Interviewer: The target is the bacterial heat shock protein HspQ: MSTTKALFAVGQLVHHKMFDYRGVVIDVDSEFHGTEDWYSNMASSKPPKDNPWYHVLVDDSELRTYVAQRNLEPDDSGEPIRHPDVRMHFSGQTDDGYTIRRKDN

The starting design is an 84-residue minibinder: QTVEELLEAVREKMRELGFPDDVIEKSLEALRPKAEELLKHAKRITVEALRRPGGVLFGFKDEFGLVILIRLRFDKNNNPTMIN

Computed backbone of the complex, before any changes:
């Protein structure tokens, strides 16, 4: 049996189906890595813990969220993500999403 | 930080987004139970708000950086429904 694979990559634009926000993925966990208390408080829909979970910078905000794979879909708009931390993670935007920033030092 | 201080921060964010006072007051009452719950687990909560079609998305961040999202949608009579 194959395990569930991550559908979204770091730098990819995504859209949250329920909260209706855009964002960019900055990190991926193969399964849920949060606390049970947090999961109980946020997860009324009970998204699977044994599937990928994503750290996302939310467009037009200072928020970073932690999101189950099933709540995300691709965002094909190509529009930039307005978030102060984008520069910390990415060097620029292409047609395929954001390019990961390399540390030269 | 008290529940009333947190709800005042929400009021300020909603005013900045251009919501009328009656919508804001209904929203604060819908959010009150969640605000009470959040403050059982955190000393300080900061609020961000984003206007979305037919509603508003709130991000509540505690002093440890943990974020809880709550979406409010408004019907034709400006009554909110909470989605979390």
């Amino acid at each position: 049996m194959s395990t569930t694979k991550a559908l979204f990559a770091v730098g990819q634009l995504v859209h949250h189906k329920m909260f209706d926000y855009r964002g960019v993925v900055i990190d991926v966990d193969s399964e849920f890595h949060g606390t049970e208390d947090w999961y109980s408080n946020m997860a009324s829909s009970k998204p699977p813990k044994d599937n990928p979970w994503y750290h996302v910078l939310v467009d037009d905000s200072e928020l970073r969220t932690y999101v189950a794979q099933r709540n995300l879909e691709p965002d094909d708009s190509g529009e930039p993500i307005r978030h102060p931390d984008v520069r910390m993670h990415f060097s620029g935007q292409t047609d395929d999403g954001y390019t990961i920033r390399r540390k030269d030092n | 930080q008290t529940v009333e201080e947190l709800l005042e921060a929400v009021r300020e964010k909603m005013r900045e987004l251009g919501f009328p006072d009656d919508v804001i007051e209904k929203s604060l009452e819908a959010l009150r139970p969640k605000a009470e719950e959040l403050l059982k687990h955190a000393k300080r909560i900061t609020v961000e708000a984003l206007r979305r079609p037919g509603g508003v998305l709130f991000g509540f961040k505690d002093e440890f950086g943990l974020v809880i999202l709550i979406r409010l949608r408004f019907d034709k009579n400006n009554n909110p429904t909470m989605i979390n």

Where do they meet?

Designer: The binder's sheet covers target Met18, Phe19, Tyr21, Leu63 and Thr65, a largely hydrophobic patch bordered by acidic Asp20, Asp60 and Glu62. A target helix carrying Trp38 and Asn41 lies alongside. All structures here, and all verdicts on binding, are computed rather than measured.

Interviewer: Each step builds on the best design so far, the reference. What comes of p.Leu57Ile with p.Leu69Ala?

Designer: The pair is expected to hurt badly. Both leucines rest against target Phe19 and Tyr21, and the variant has no reliable placement. Alanine shortens one side chain and isoleucine reshapes the other, so either could spoil the fit.

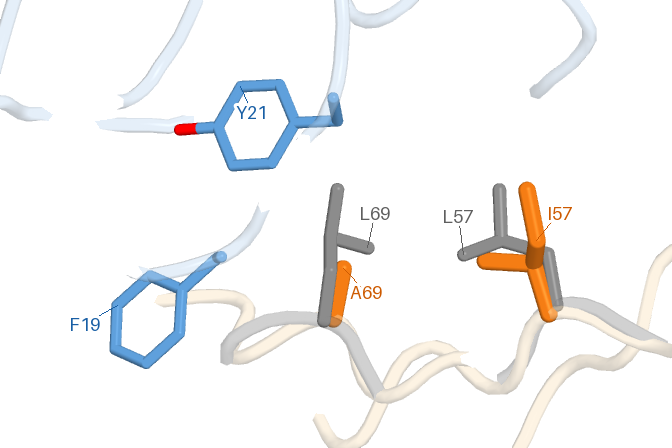
Swaps p.Leu69Ala and p.Leu57Ile near target Phe19 and Tyr21, with the old binder overlaid on the new pose, old side chains gray, new ones orange and target residues blue. These views use one predicted model apiece and draw its polar contacts as dashes; only those that persist from model to model count as bonds in the text.

Interviewer: And p.Glu37Gln, p.His41Thr and p.Ile68Val?

Designer: These are predicted to strengthen binding, and they enter the reference. Binder Glu37 and His41 only graze the target helix, whereas Gln37 and Thr41 both hydrogen-bond to target Asn41, and Gln37 also to the target's Ser40 backbone. Val68 touches target Trp38 more lightly than isoleucine does. The new bonds plausibly explain the gain, though no swap is isolated.

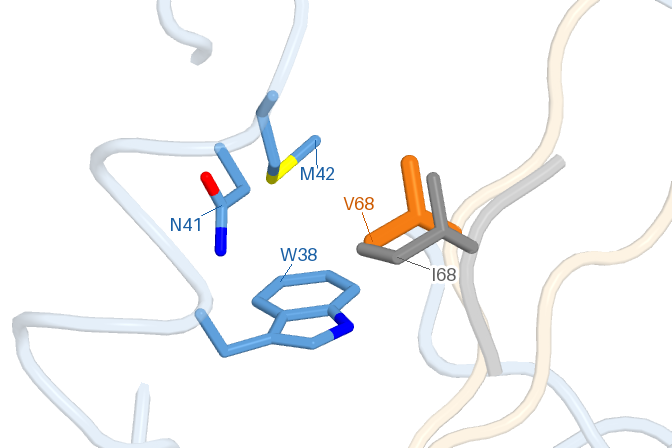
Swap p.Ile68Val beside target Trp38, Asn41 and Met42.

Interviewer: What about p.Thr41Asn with p.Leu69Pro?

Designer: Predicted binding weakens sharply. Binder position 41 trades its hydrogen bond for contact with target Asp37. Proline keeps target Phe19 but loses Tyr21 and Thr65, and, lacking a backbone NH, may also distort the strand.

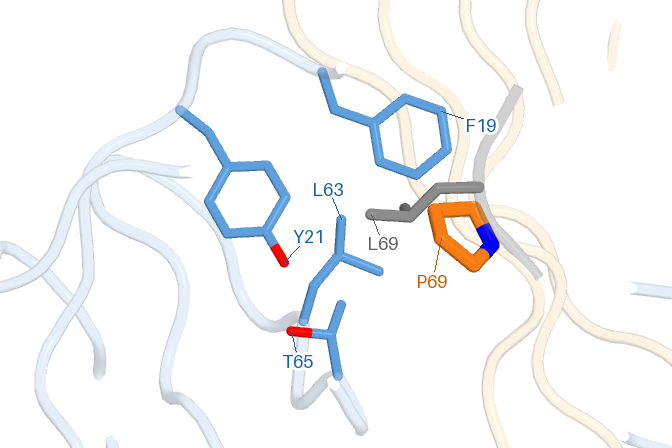
Swap p.Leu69Pro with target Phe19, Tyr21, Leu63 and Thr65.

Interviewer: How do p.Glu48His, p.Gly59Asp and p.Asn84Phe fare?

Designer: They are expected to hurt greatly. In the reference, Glu48 bonds to the target's Glu62 backbone, Gly59 brushes target Leu63, and Asn84 meets target Ala43. The variant cannot be placed confidently, so its contacts offer no explanation.

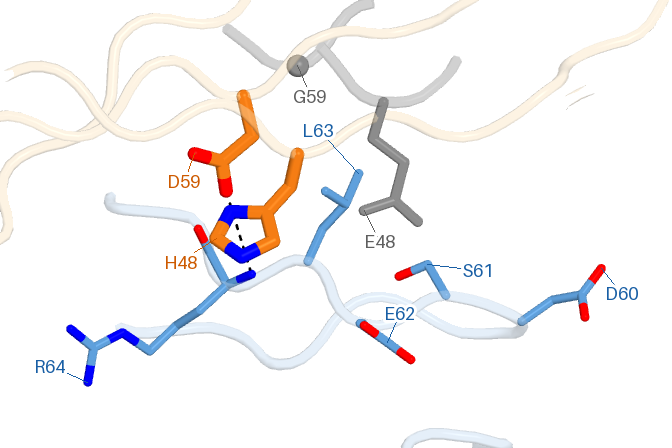
Swaps p.Glu48His and p.Gly59Asp near target Asp60 through Arg64.

Interviewer: What does p.Leu69Met do?

Designer: It is expected to help, and is carried forward. Methionine keeps leucine's contacts with target Phe19, Tyr21 and Thr65 and adds Leu63. Its longer, flexible, nonpolar chain seems to span the patch more fully.

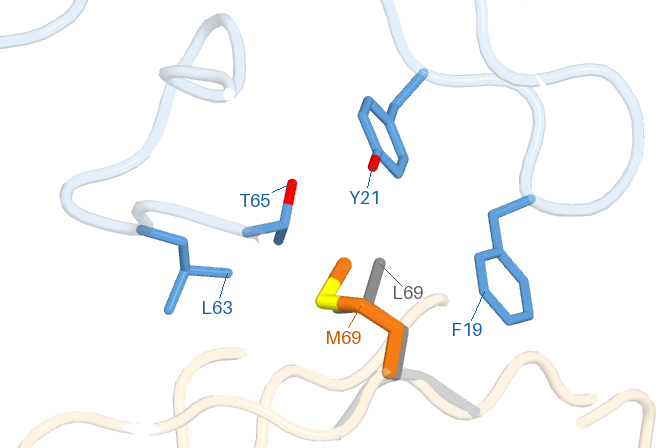
Swap p.Leu69Met with target Phe19, Tyr21, Leu63 and Thr65.

Interviewer: And p.Leu66Gln with p.Asn84Thr?

Designer: This step is predicted to strengthen binding, so both swaps join the reference. Gln66 lies against target Trp38, as leucine does. Binder Asn84 merely skims the surface, while Thr84 hydrogen-bonds to target Ser44. That bond may contribute, but the two swaps cannot be separated.

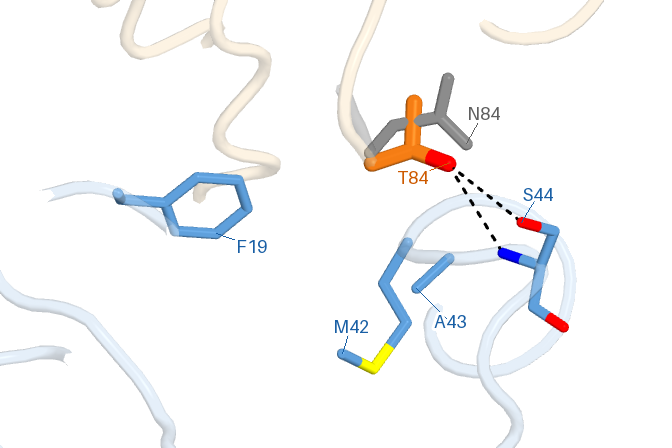
Swap p.Asn84Thr near target Phe19, Met42, Ala43 and Ser44.

Interviewer: What follows from p.Glu48Met with p.Leu50Tyr?

Designer: Much weaker predicted binding. Met48 loses the bond to the target's Glu62 backbone. Tyr50 bonds to that glutamate instead, giving up leucine's contact with target Asp60. Binder Arg52 shifts from target Asp20 to Asp59 and Asp60, and binder Leu57 leaves target Phe19 and Tyr21. The new polar contacts apparently come at the expense of hydrophobic packing.

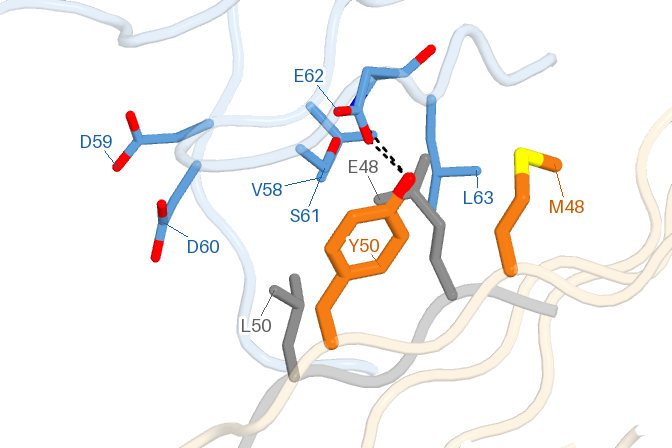
Swaps p.Leu50Tyr and p.Glu48Met along target Val58 through Leu63.

Interviewer: How about p.Arg52Tyr?

Designer: That swap alone is expected to hurt severely. Arginine lies against target Asp20 and bonds to its backbone, while tyrosine finds no lasting partner. Binder Arg71 gains contacts, but Thr84 loses target Ser44. A long, positive hydrogen-bond donor probably suits this acidic edge better.

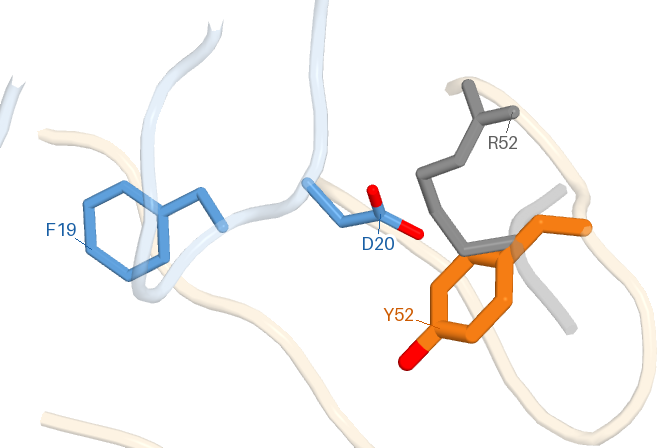
Swap p.Arg52Tyr beside target Phe19 and Asp20.

Interviewer: And p.Glu48Arg, p.Val68Ser and p.Arg71Lys?

Designer: Together they are predicted to weaken binding greatly. Arg48 replaces a close pairing of like charges with a salt bridge to target Glu62, Ser68 bonds to target Trp38, and Lys71 keeps arginine's contacts. However, the binder's helix loses contacts with target Asp37, Ser40 and Asn41, which may outweigh the attractive charge pair.

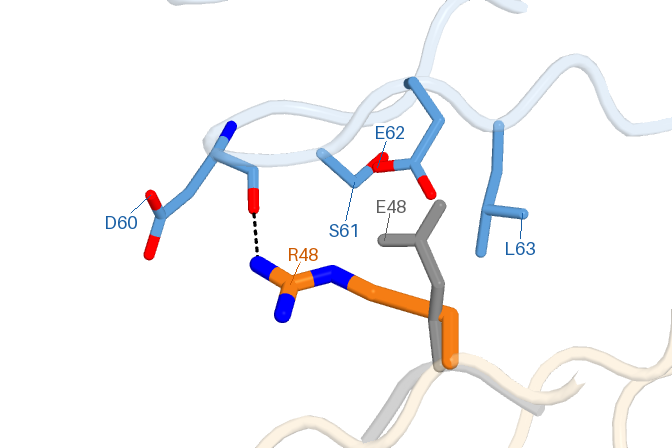
Swap p.Glu48Arg near target Asp60 through Leu63.

Interviewer: What happens with p.Gln37Arg and p.Val68Pro?

Designer: They are expected to hurt a great deal. Arg37 loses glutamine's bonds to target Ser40 and Asn41. Pro68 keeps target Met42 but not Asn41, and neighbouring binder Val67 loses its backbone bond to target Trp38, suggesting a distorted strand.

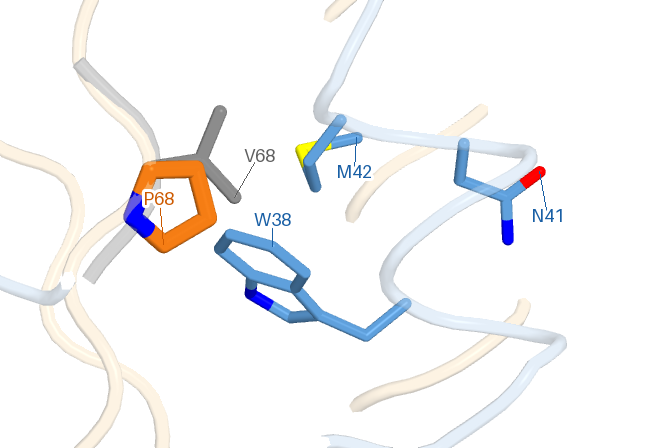
Swap p.Val68Pro beside target Trp38, Asn41 and Met42.

Interviewer: What of p.Gln37Glu, p.Met69Leu and p.Ile83Leu?

Designer: Modelled binding is far weaker. Glu37 loses the bonds to the target helix, perhaps because a carboxylate cannot donate hydrogen bonds as an amide does. Leu69 no longer reaches target Leu63, and Leu83 keeps target Met18 but drops Phe19.

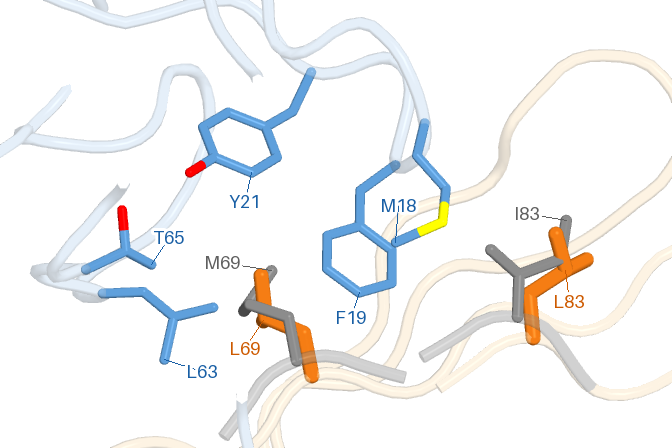
Swaps p.Met69Leu and p.Ile83Leu with target Met18, Phe19, Tyr21, Leu63 and Thr65.

Interviewer: And p.Leu38Gly with p.Met69Gln?

Designer: These are expected to hurt badly, and no dependable complex emerges. Glycine removes the side chain resting on target Asn41 and may loosen the binder's helix. Glutamine is near methionine in length, but its polar tip probably suits the hydrophobic patch poorly.

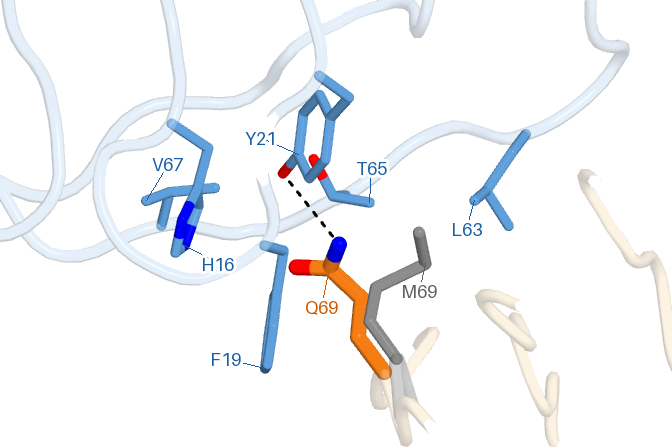
Swap p.Met69Gln among target His16, Phe19, Tyr21, Leu63, Thr65 and Val67.

Interviewer: How do p.Glu48Ala, p.Arg52His and p.Arg71Tyr compare?

Designer: They are predicted to weaken binding drastically. All three original residues hydrogen-bond to the target's backbone, at Glu62, Asp20 and Met18 respectively. Losing those anchors is a plausible cause, but the new arrangement is too uncertain to read.

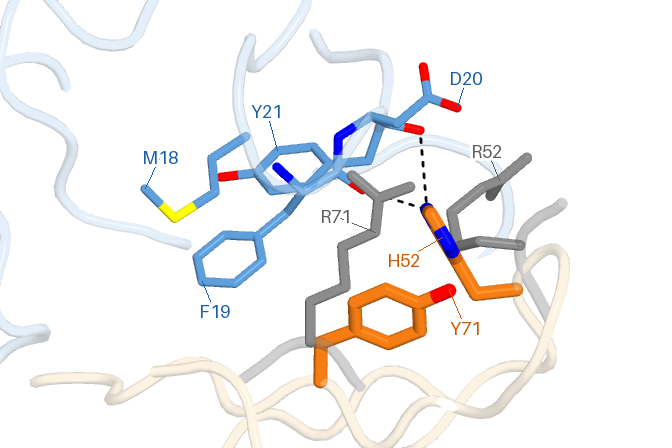
Swaps p.Arg52His and p.Arg71Tyr along target Met18 through Tyr21.

Interviewer: What about p.Glu48Met by itself?

Designer: It is expected to hurt, though less than when paired with p.Leu50Tyr. Methionine still touches target Leu63 but loses the bond to the Glu62 backbone. That bond seems worth the nearby like charge.

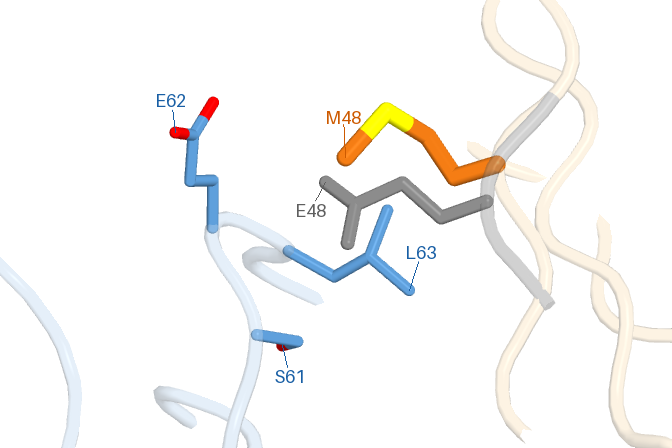
Swap p.Glu48Met beside target Ser61, Glu62 and Leu63.

Interviewer: And p.Gln37Asn with p.Leu50Ala?

Designer: Predicted binding weakens. Asn37 only brushes target Asn41, without glutamine's hydrogen bonds, and Ala50 loses target Asp60. Both side chains appear too short.

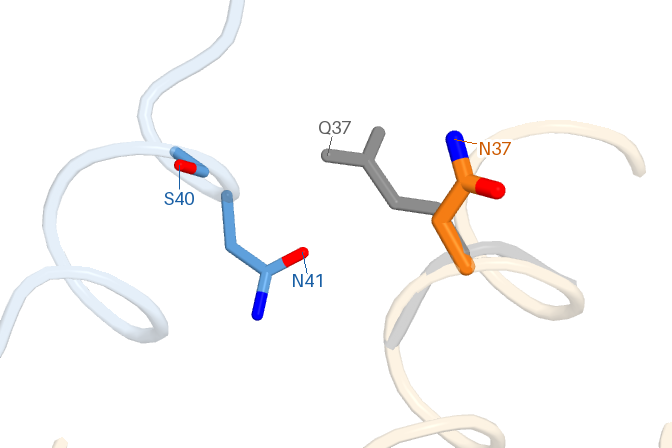
Swap p.Gln37Asn near target Ser40 and Asn41.

Interviewer: What do p.Gln37Met, p.Leu57Gln and p.Ile83Leu do?

Designer: They are expected to hurt greatly, leaving no trustworthy pose to interpret. Chemically, Met37 lacks the amide that bonds to the target helix, Gln57 brings polarity where leucine covers target Phe19 and Tyr21, and Leu83 reshapes the side chain on target Met18. Any could contribute.

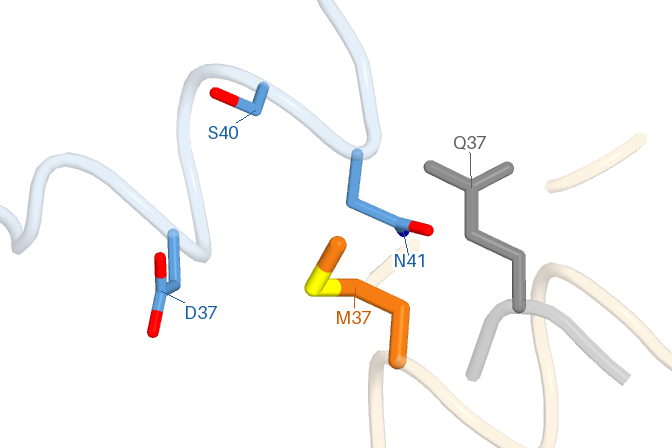
Swap p.Gln37Met near target Asp37, Ser40 and Asn41.

Interviewer: Which design comes out best?

Designer: The reference from step six, carrying p.Glu37Gln, p.His41Thr, p.Leu66Gln, p.Ile68Val, p.Leu69Met and p.Asn84Thr. It is predicted to bind far more strongly than the start, with a confidently modelled interface.

Its sequence is: QTVEELLEAVREKMRELGFPDDVIEKSLEALRPKAEQLLKTAKRITVEALRRPGGVLFGFKDEFGQVVMIRLRFDKNNNPTMIT

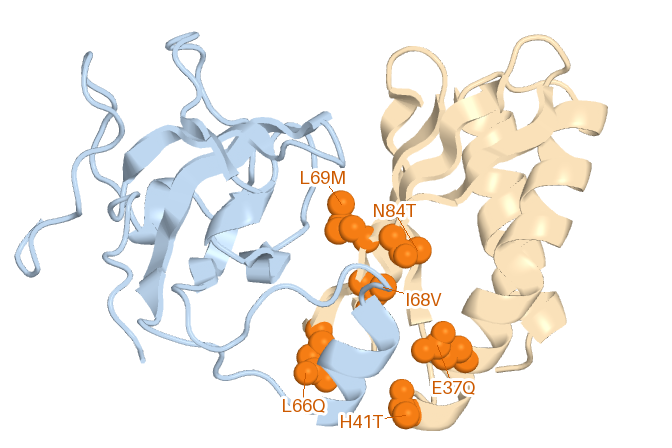
The final complex, with the target pale blue, the binder pale orange and side chains that differ from the start as orange spheres.

Interviewer: So what does HspQ want from a binder?

Designer: The predictions favor a nonpolar centre: binder Leu57, Met69 and Ile83 around target Phe19, with methionine extending to target Leu63. At the rim, they favor binder Glu48, Arg52 and Arg71 bonding to the target's backbone, and Leu50 against target Asp60. Along the target helix and the loop after it, they favor neutral hydrogen-bonding side chains of suitable reach, as in binder Gln37, Thr41 and Thr84, plus an intact strand that lets binder Val67 bond to target Trp38.

Single swaps support the choices at 48, 52 and 69, while the rest is inferred from grouped swaps and contacts. The predictions argue against prolines in that strand, small or polar residues in the centre, and new salt bridges gained at the cost of existing packing and hydrogen bonds.